# Substitutions in a minibinder against a Hymenobacteraceae FAD-dependent oxidoreductase

The target was an FAD-dependent oxidoreductase from Hymenobacteraceae.

Target sequence: MKYDFIVVGHGLAGAILSYTLRKQGHRVLVIDEPRPSAASRVAAGLLNPVAGKRFAKSWLADTFIPAADAFYDELEQHFHQPLFIHKPIYKIFSSIEEQNTWMAKSAGTNWNDYILSTHTQSINQPDIDDPFGGIMIGRGGYLQVTEMLDLLTQEVLEQKLMLPERFEIEKLQLTEGGVRYKEDEAKHLIFCEGFQVVNNPYFKWLPIQPTKGEVLEVQTENYTPECIYNKAVYVVPVGNGRFKIGATYNWRQPDEEPSPEGQEELTERFRQITSQPFQVTEHLAGIRPAVRDRRPLVGLHPQYPQLSVFNGMGSKGVLMAPYLAQQFAAALAGTEEVMPEIHIFRYLSLYYDYIEQQNQQL

Starting minibinder sequence: MKILIVLIYAEEEGKLLIFNYNLDKKKILSVEKVLLTKEEFDELKSKLDGFKEFSFTYNGKTHYVLFKQVEVEE

In silico complex, binder last:
């Protein structure tokens, strides 16, 4: 079969990119083995225009948020069901010092409509512990990531545009006109492998740092507060008294195994926000494709232009992927350029070192 | 023809790498290595126009990166 593109990986990045390319009229083959512990499926799906620890706008929020809103609205119309749930985010101050820090930093920033209100005292929501107040953040919410990925994956399966299998790099052939993978040919191949890129001989030189994150799902009797809450972690009410709580952060032993320590940490964080009784109903772990400079990794391979990467969004893929997929699709069509801040060529010195190291090995 | 010029200066090593990449043919045209001090790099940078600049740290070493796309005849 002949395709315009092969997309390897159908997590958040790959699914959004492959859909974007198909909507532009391209014939796309998706290669991915469905896995319950994939990082995108573990994610709480949060979209927050404010970088909580530094009290700043998220990087390029003014560009990314309109594109994300439009993209998720299009998907909801396409599938006839809700996917992105708009909710305010209440960032709870942990101390008077944190409150003072916010007041100082916020004075010189144009927040548009991202800050709905600031509170120096409790807003007196039932069973919410906020003695120092907090910040009510707008333009945020959460994506039902698993639901979106299931819908997009089912669509490509039904259209016979997916190989539901693990990608085997040894079966890939680079040709003058593109690539060949087993019986299939394409003009170009895009890797959206998440953290697995560290095992990809074409792109393992990229500075991905695999980072484990654990998420709990809990059930309360019927506690249904109005906001997403943030105090050290995010607490996302997902309906019917259920909450997603996340995430833990572990760099030393990145695996996909939920841990007793992770469960204890997340339950402790939840109790610091609310006194509501609850039961843990699910505990998941996934590995995020974090990048040290906290910027994505997008672009063509420096030597093999048949290959490219669309990756490195860490925990911010819900915010960034819609805009970046459109930019990269336009770049592949030759009508735009990939912005320098996400372009993998910013790491060409690492590529050059990697190639020199390969030439010195037996 | 569209060319992407990428300069990467590794401060602790005093090493500048200059990549010229043909955006139309999608291949590296040249890679040059130049040894210069931070002061010499800053002087070079002060004479450049239209470059987008940023930096990153890797293994405790600082790298400065400059990008510019240009169009050249033929």
């Amino acid at each position: 079969m002949k395709y315009d593109f092969i997309v390897v990986g159908h997590g958040l990045a790959g699914a959004i990119l492959s859909y974007t390319l198909r909507k532009q009229g391209h014939r796309v083959l998706v290669i991915d083995e469905p896995r319950p512990s994939a990082a995108s499926r573990v994610a709480a799906g949060l979209l927050n225009p404010v970088a909580g620890k530094r009290f700043a706008k998220s990087w390029l929020a003014d560009t990314f948020i309109p594109a994300a809103d439009a993209f998720y609205d299009e998907l909801e119309q396409h599938f006839h069901q809700p996917l992105f749930i708009h909710k305010p985010i209440y960032k709870i101050f942990s101390s008077i010092e944190e409150q003072n820090t916010w007041m100082a930093k916020s004075a010189g920033t144009n927040w548009n409509d991202y800050i709905l209100s600031t509170h120096t005292q409790s807003i007196n929501q039932p069973d919410i512990d906020d003695p120092f107040g907090g910040i009510m953040i707008g333009r945020g919410g959460y994506l039902q990531v698993t639901e979106m990925l299931d819908l997009l994956t089912q669509e490509v399966l039904e259209q016979k545009l997916m190989l539901p299998e693990r990608f085997e790099i040894e079966k890939l052939q680079l040709t003058e006109g593109g690539v060949r993978y087993k019986e299939d040919e394409a003009k170009h191949l895009i890797f959206c492998e998440g953290f697995q890129v560290v095992n990809n001989p074409y792109f393992k030189w990229l500075p991905i740092q695999p980072t484990k994150g654990e998420v709990l799902e809990v059930q309360t009797e019927n506690y249904t507060p109005e906001c997403i809450y943030n105090k050290a972690v995010y607490v996302v009410p997902v309906g019917n008294g259920r909450f997603k709580i996340g995430a833990t952060y572990n760099w030393r032993q990145p695996d996909e195994e939920p841990s007793p320590e992770g469960q204890e940490e997340l339950t402790e964080r939840f109790r610091q926000i609310t006194s509501q009784p609850f039961q843990v109903t699910e505990h998941l772990a996934g590995i995020r494709p974090a990048v040290r400079d906290r910027r994505p990794l997008v672009g063509l391979h420096p030597q093999y232009p048949q290959l490219s990467v669309f990756n490195g969004m860490g925990s911010k893929g819900v915010l960034m992927a819609p805009y970046l997929a459109q930019q990269f699709a336009a770049a592949l069509a030759g009508t735009e350029e990939v912005m320098p801040e996400i372009h993998i060529f910013r790491y060409l010195s690492l590529y050059y070192d990697y190639i020199e190291q390969q030439n010195q090995q037996l | 023809m569209k060319i992407l010029i990428v300069l990467i200066y590794a401060e602790e090593e005093g090493k500048l790498l200059i990549f010229n990449y043909n955006l139309d043919k999608k291949k590296i045209l040249s890679v040059e290595k130049v040894l210069l001090t931070k002061e010499e790099f800053d002087e070079l940078k002060s004479k450049l126009d239209g470059f987008k600049e940023f930096s990153f740290t890797y293994n405790g070493k600082t790298h400065y990166v400059l990008f510019k796309q240009v169009e050249v005849e033929e």

Every structure and outcome described here came from computation, with none measured in an experiment.

Candidate 1. The way I see it, p.Asn59Met in the binder was a predicted loss for binding. Asn59 sat in a loop and only grazed target Arg292. With methionine there, the binder could not be placed confidently on the target. A greasy side chain may have suited this loop less than a small polar one, but so faint a contact did not explain the result. The starting sequence remained the working design.

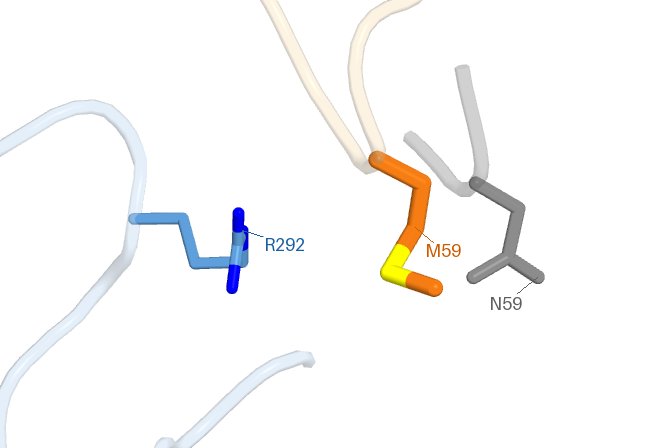
The binder's p.Asn59Met substitution beside target Arg292, with the old side chain in gray, the new one in orange and the target residue in blue. The close-ups each come from a single predicted structure, whose polar contacts are dashed; the text follows the consensus of the predictions, so the two can differ.

Candidate 2. My guess from the modelling is that p.Leu17Ile weakened binding. On the binder's second strand, Leu17 lay against target Ser349 and Tyr352, whereas isoleucine reached only Ser349. The two side chains are the same size, but isoleucine branches closer to the backbone, which probably cost it the reach to the tyrosine ring. Leucine was kept.

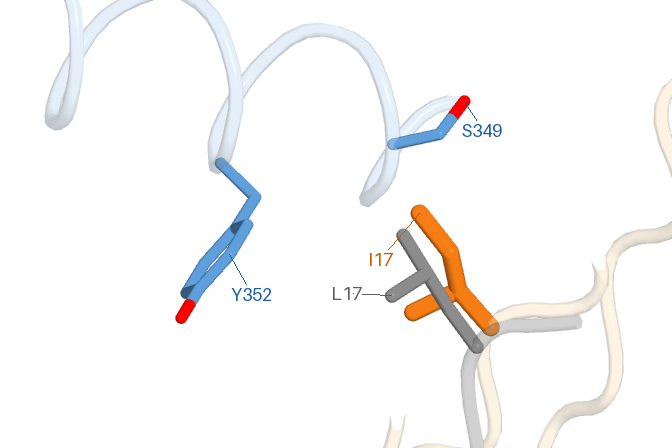
The binder's p.Leu17Ile substitution with target Ser349 and Tyr352.

Candidate 3. The variant combining p.Ile8Ala and p.Ile28Pro was predicted to be far less able to bind the target. Binder Ile8, on the first strand, had rested against target Leu348 and Ser349, and binder Ile28, on the third, against target Pro302. No reliable placement emerged for the variant. Alanine removes hydrophobic surface and proline can disrupt a strand, so either or both could have been responsible. Neither was carried forward.

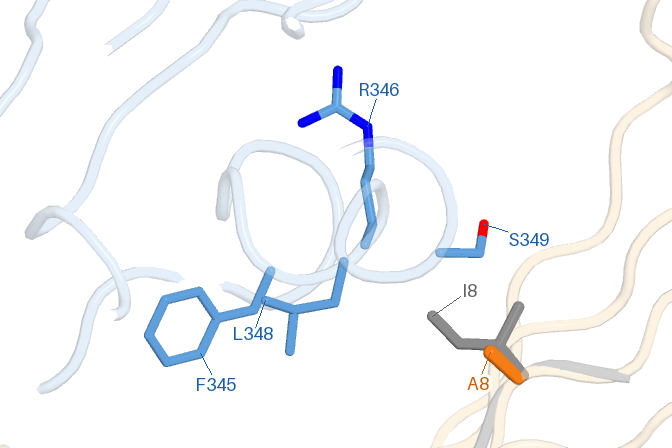
The p.Ile8Ala substitution, with the variant laid onto the earlier design's pose beside target Phe345, Arg346, Leu348 and Ser349.

Candidate 4. As I read it, p.Tyr21Ile with p.Tyr58Lys was a large loss for predicted binding. Tyr21, on the binder's second strand, had met target Phe345, while Tyr58, on its fourth, had met target Pro207, Arg292 and Leu350. The variant's position on the target was uncertain. Two aromatic rings were gone, and lysine may have brought positive charge too near the arginine, but these effects could not be separated. Both substitutions were dropped.

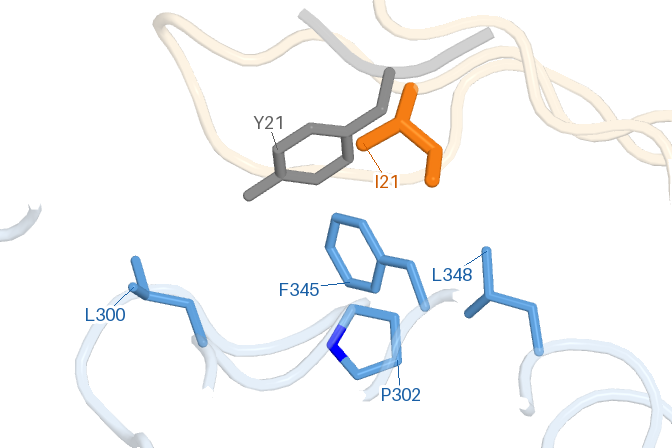
The binder's p.Tyr21Ile substitution with target Leu300, Pro302, Phe345 and Leu348.

Candidate 5. My guess is that p.Val65Gln weakened binding, as modelled. Val65, on the binder's fifth strand, sat against target Arg346, while glutamine only brushed that residue and target Phe345. Binder Lys52 lost target Pro340 and its salt bridge to target Glu341, and binder Phe67 lost target His343. New contacts from binder Phe19 and Tyr21, and a backbone hydrogen bond between binder Ile28 and target Pro302, did not compensate. A longer, polar side chain apparently fitted poorly here, and valine stayed.

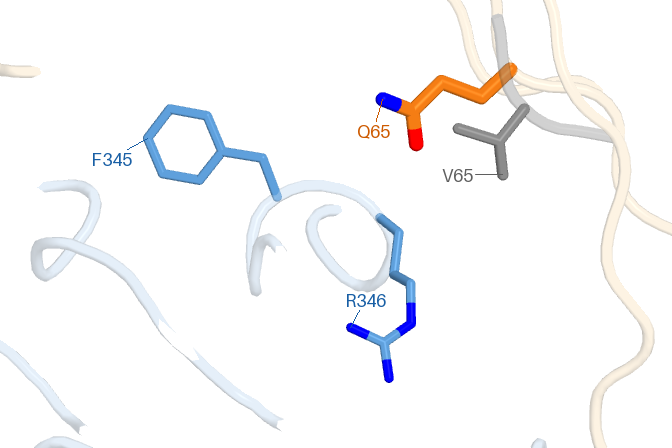
The binder's p.Val65Gln substitution with target Phe345 and Arg346.

Candidate 6. The p.Gln69Ser variant was predicted to be far better able to bind the target. Gln69, on the binder's fifth strand, had simply leaned on target Glu337, a loop residue, whereas serine formed a hydrogen bond to it. The short side chain plausibly presented its hydroxyl to the carboxylate with less flexibility to give up than glutamine had. This candidate became the working design.

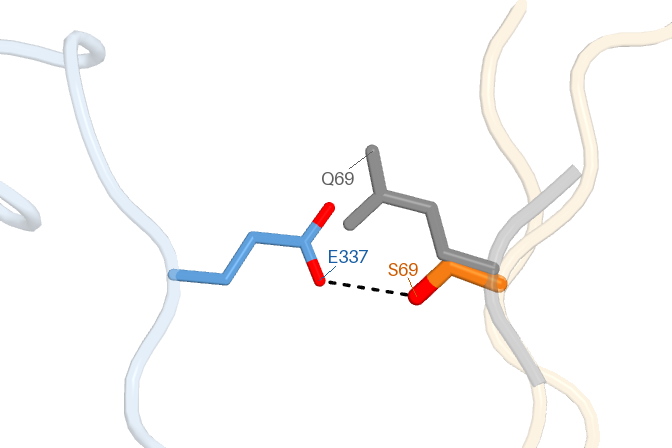
The binder's p.Gln69Ser substitution with target Glu337.

Candidate 7. The way I see it, p.Ile28Arg was a large predicted loss for binding. In the working design, binder Ile28 only skimmed target Pro302, and arginine found no lasting partner on the target. That small change in contact hardly accounted for so large a drop. Isoleucine favors strands and may also have helped hold the binder's shape. It was retained.

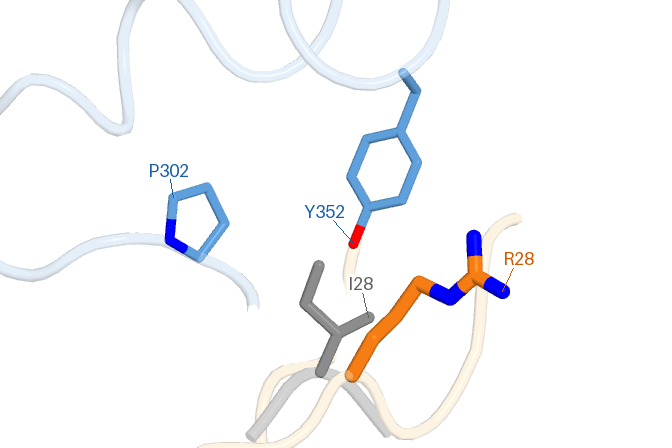
The binder's p.Ile28Arg substitution with target Pro302 and Tyr352.

Candidate 8. My reading of the prediction is that p.Lys2Val greatly weakened binding. Lys2, on the binder's first strand, formed a salt bridge with target Glu337. Valine made no consistent contact, and the hydrogen bond from binder Ser69 to the same glutamate disappeared too. Binder Val6 and Tyr58 picked up target Leu348 and Arg292, respectively, but this packing seemed a poor trade for two polar interactions. Lysine stayed.

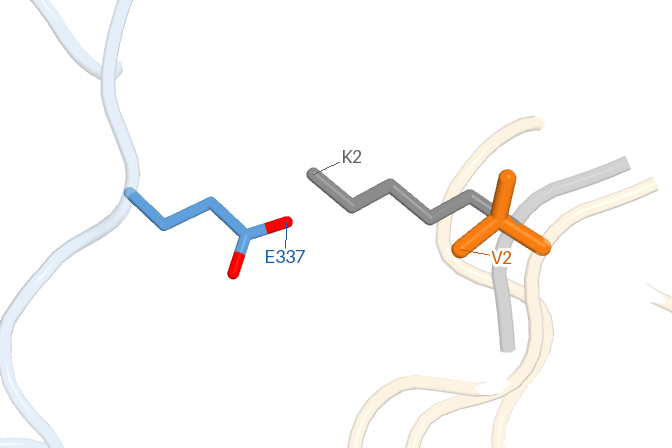
The binder's p.Lys2Val substitution with target Glu337.

Candidate 9. The p.Ile8Tyr variant was computed to leave the binder much less able to bind the target. Binder Ile8 had covered target Leu348 and Ser349. Tyrosine kept the serine contact and added a hydrogen bond to it, but lost the leucine. Elsewhere, binder Ser69 lost its bond to target Glu337, while binder Phe56 and Tyr58 gained target Asp293 and Arg292, respectively. The bulky ring may have disturbed the wider fit by more than one new hydrogen bond could repay. It was not kept.

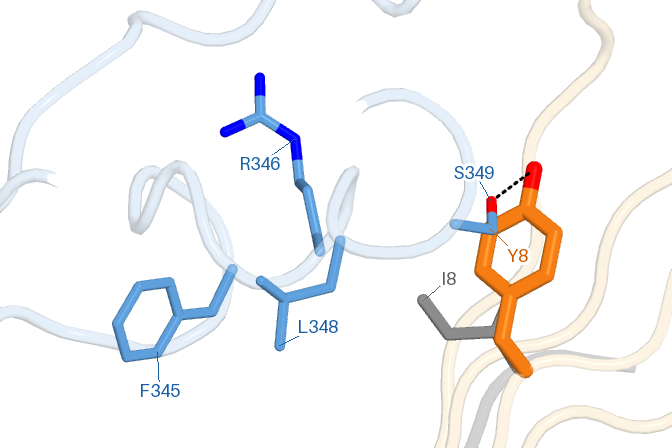
The binder's p.Ile8Tyr substitution with target Phe345, Arg346, Leu348 and Ser349.

Candidate 10. As I see it, p.Phe54Leu was a predicted gain for binding. At this position on the binder's fourth strand, both side chains lay against target Pro340, Glu341 and Arg346, so the contacts alone did not explain the gain. The smaller leucine may have settled among these residues more easily than a flat ring. It joined Ser69 in the working design.

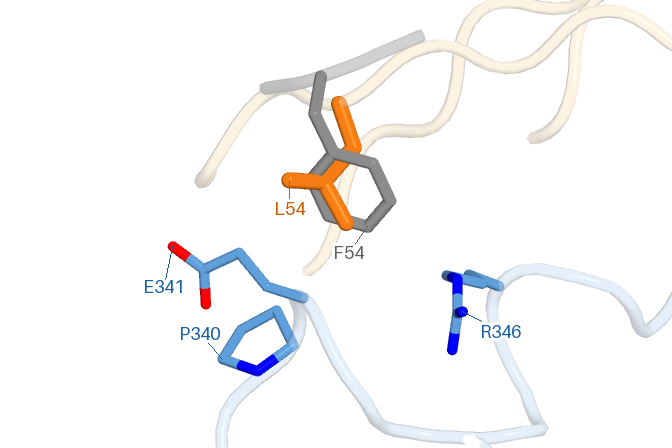
The binder's p.Phe54Leu substitution with target Pro340, Glu341 and Arg346.

Candidate 11. My guess from the computed result is that p.Phe19Trp weakened binding. Phe19, on the binder's second strand, had touched target Leu348 and Tyr352. With tryptophan, the binder shifted, and the new ring met target Pro340 and His343 instead. Binder Lys52 lost its salt bridge to target Glu341, binder Leu54 lost that same glutamate, and binder Val65 lost target Arg346. The larger ring probably could not fit the original site, and phenylalanine was kept.

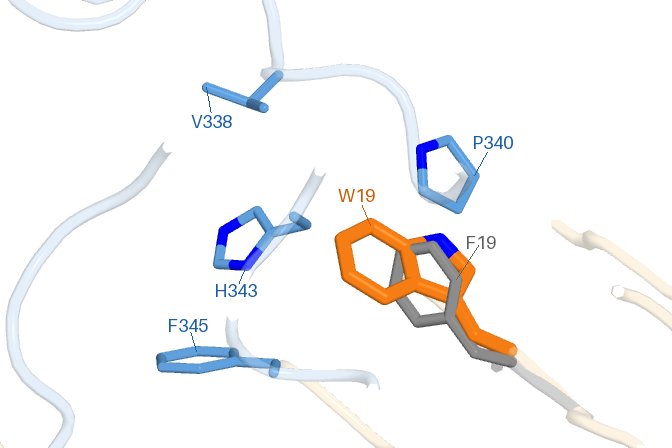
The p.Phe19Trp substitution, with the old binder laid onto the new pose beside target Val338, Pro340, His343 and Phe345.

Candidate 12. The variant carrying p.Tyr58His and p.Phe67Met was predicted to be better able to bind the target. On the binder's fourth strand, His58 kept target Leu350 but gave up target Pro207. On its fifth, Met67 kept target Pro340, His343 and Arg346 but gave up target Phe345. Binder Phe56 also gained target Leu350. Slimmer side chains may have let the surfaces fit more comfortably, although neither substitution could be credited alone. Both entered the working design.

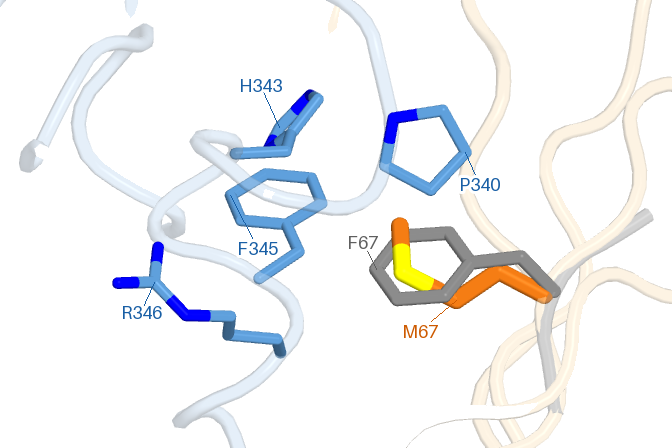
The binder's p.Phe67Met substitution with target Pro340, His343, Phe345 and Arg346.

Candidate 13. The way I see it, p.Asn22Ser was a non-event for predicted binding. Neither side chain at this position on the binder's second strand held a contact with the target. Side chains alternate between the faces of a strand, so with binder Tyr21 facing the target, its neighbor probably pointed away. The working design kept asparagine.

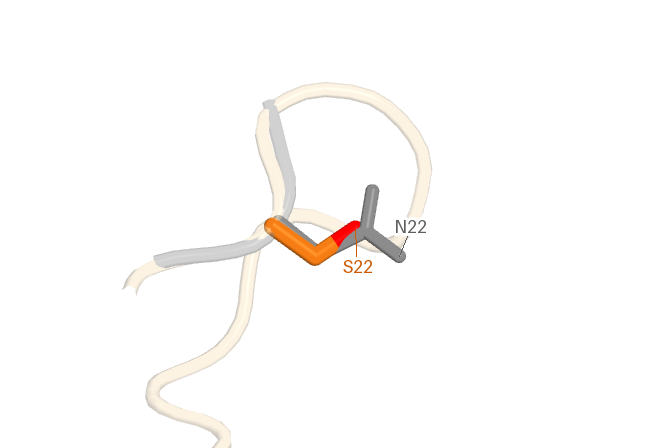
The binder's p.Asn22Ser substitution, with no target residue near enough to be drawn.

Candidate 14. My guess is that p.Met67Ala weakened binding, as computed. Binder Met67 had spanned target Pro340, His343 and Arg346, and alanine held on to none of them. Binder Lys52, Leu54 and Phe56 also lost packing against target Glu341, Arg346 and Leu350, respectively, though binder Tyr21 gained target Pro302. A lone methyl group likely left a gap that loosened the surrounding patch. Methionine stayed.

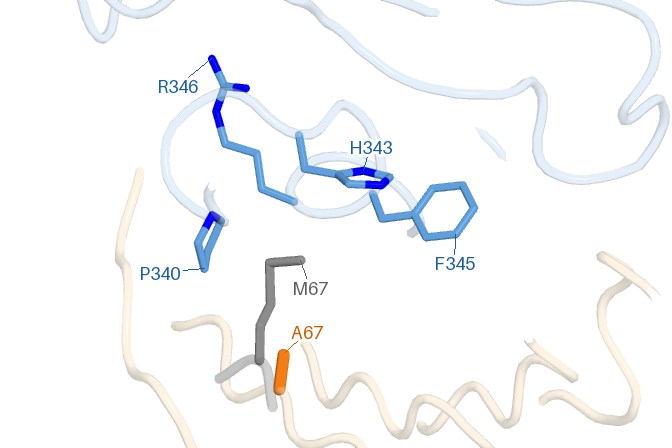
The binder's p.Met67Ala substitution with target Pro340, His343, Phe345 and Arg346.

Candidate 15. The p.Val65Ile variant was expected to be less able to bind the target. Like valine, isoleucine rested on target Arg346, while nearby binder Met67 exchanged target His343 for Phe345. These contacts gave no clear cause. Since glutamine had also fared worse here, limited room was a plausible explanation for both results. Valine was retained.

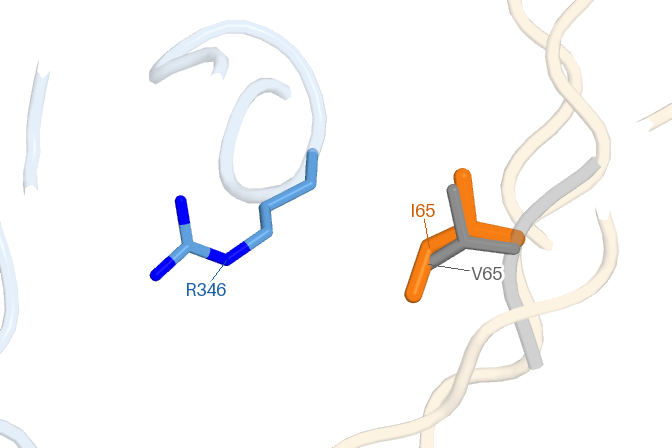
The binder's p.Val65Ile substitution with target Arg346.

Candidate 16. As I read it, p.Met67Gly was a predicted loss for binding. Glycine lost methionine's contacts with target Pro340, His343 and Arg346. Binder Lys52 and Val65 no longer packed against target Glu341 and Arg346, respectively, and binder Ser69 lost its hydrogen bond to target Glu337. As with alanine, missing bulk was the likely cause, and glycine may also have made the strand more flexible. The working design was unchanged.

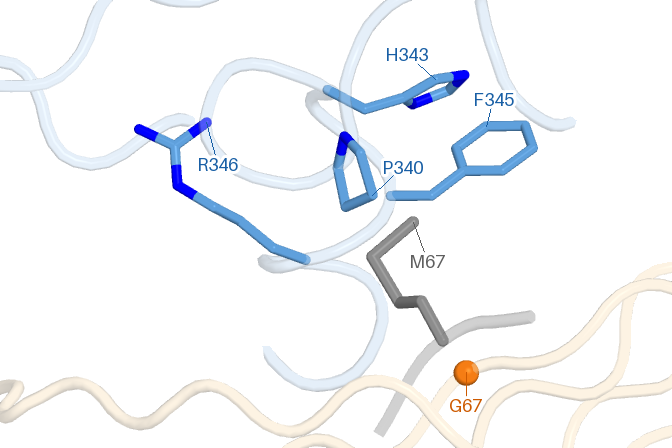
The binder's p.Met67Gly substitution with target Pro340, His343, Phe345 and Arg346.

The best design overall was candidate 12, which carried p.Phe54Leu, p.Tyr58His, p.Phe67Met and p.Gln69Ser. It was predicted to bind far better than the starting design, with a confidently modelled interface.

Final sequence: MKILIVLIYAEEEGKLLIFNYNLDKKKILSVEKVLLTKEEFDELKSKLDGFKELSFTHNGKTHYVLMKSVEVEE

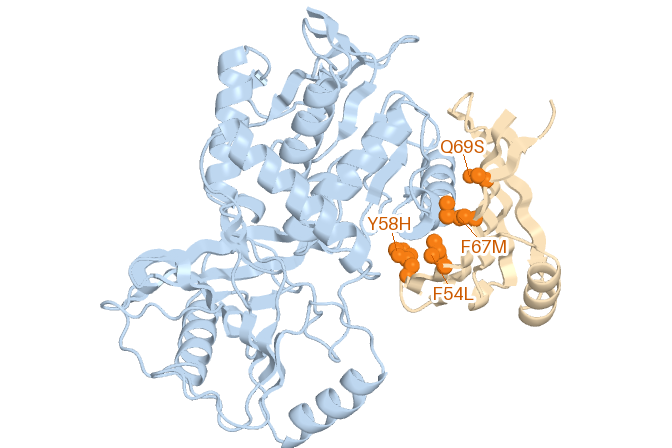
The whole final complex, with the target in pale blue, the binder in pale orange and the side chains that differ from the start as orange spheres.

Taken together, the predictions favored a binder whose strands presented a largely hydrophobic face, with polar partners for the target's acidic residues. Target Glu337 stood out, and was best served by a positive charge at binder position 2 and a short hydrogen-bond donor at position 69. Binder Lys15 and Lys52 formed further salt bridges with target Asp353 and Glu341 in the final design, although neither lysine was varied.

Around target Pro340, His343 and Arg346, the predictions favored nonpolar side chains of closely matched size: leucine over phenylalanine at binder position 54, valine over isoleucine or glutamine at 65, and methionine over alanine or glycine at 67. Binder His58, against target Leu350, was favored as part of a pair with Met67, so its own contribution stayed unknown. Along the target helix bearing Leu348, Ser349 and Tyr352, the preferred binder residues were the hydrophobic Ile8, Leu17 and Phe19. Binder Ile28, beside target Pro302, was also best left in place.

The predictions argued against adding bulk at binder positions 8, 19 and 65, moving the branch point at 17, placing arginine at 28 or methionine at 59, stripping the side chain from 67, and removing the charge at 2. New contacts alone were a poor guide, and the favored design was one that kept its hydrophobic face well fitted while holding both polar links to target Glu337.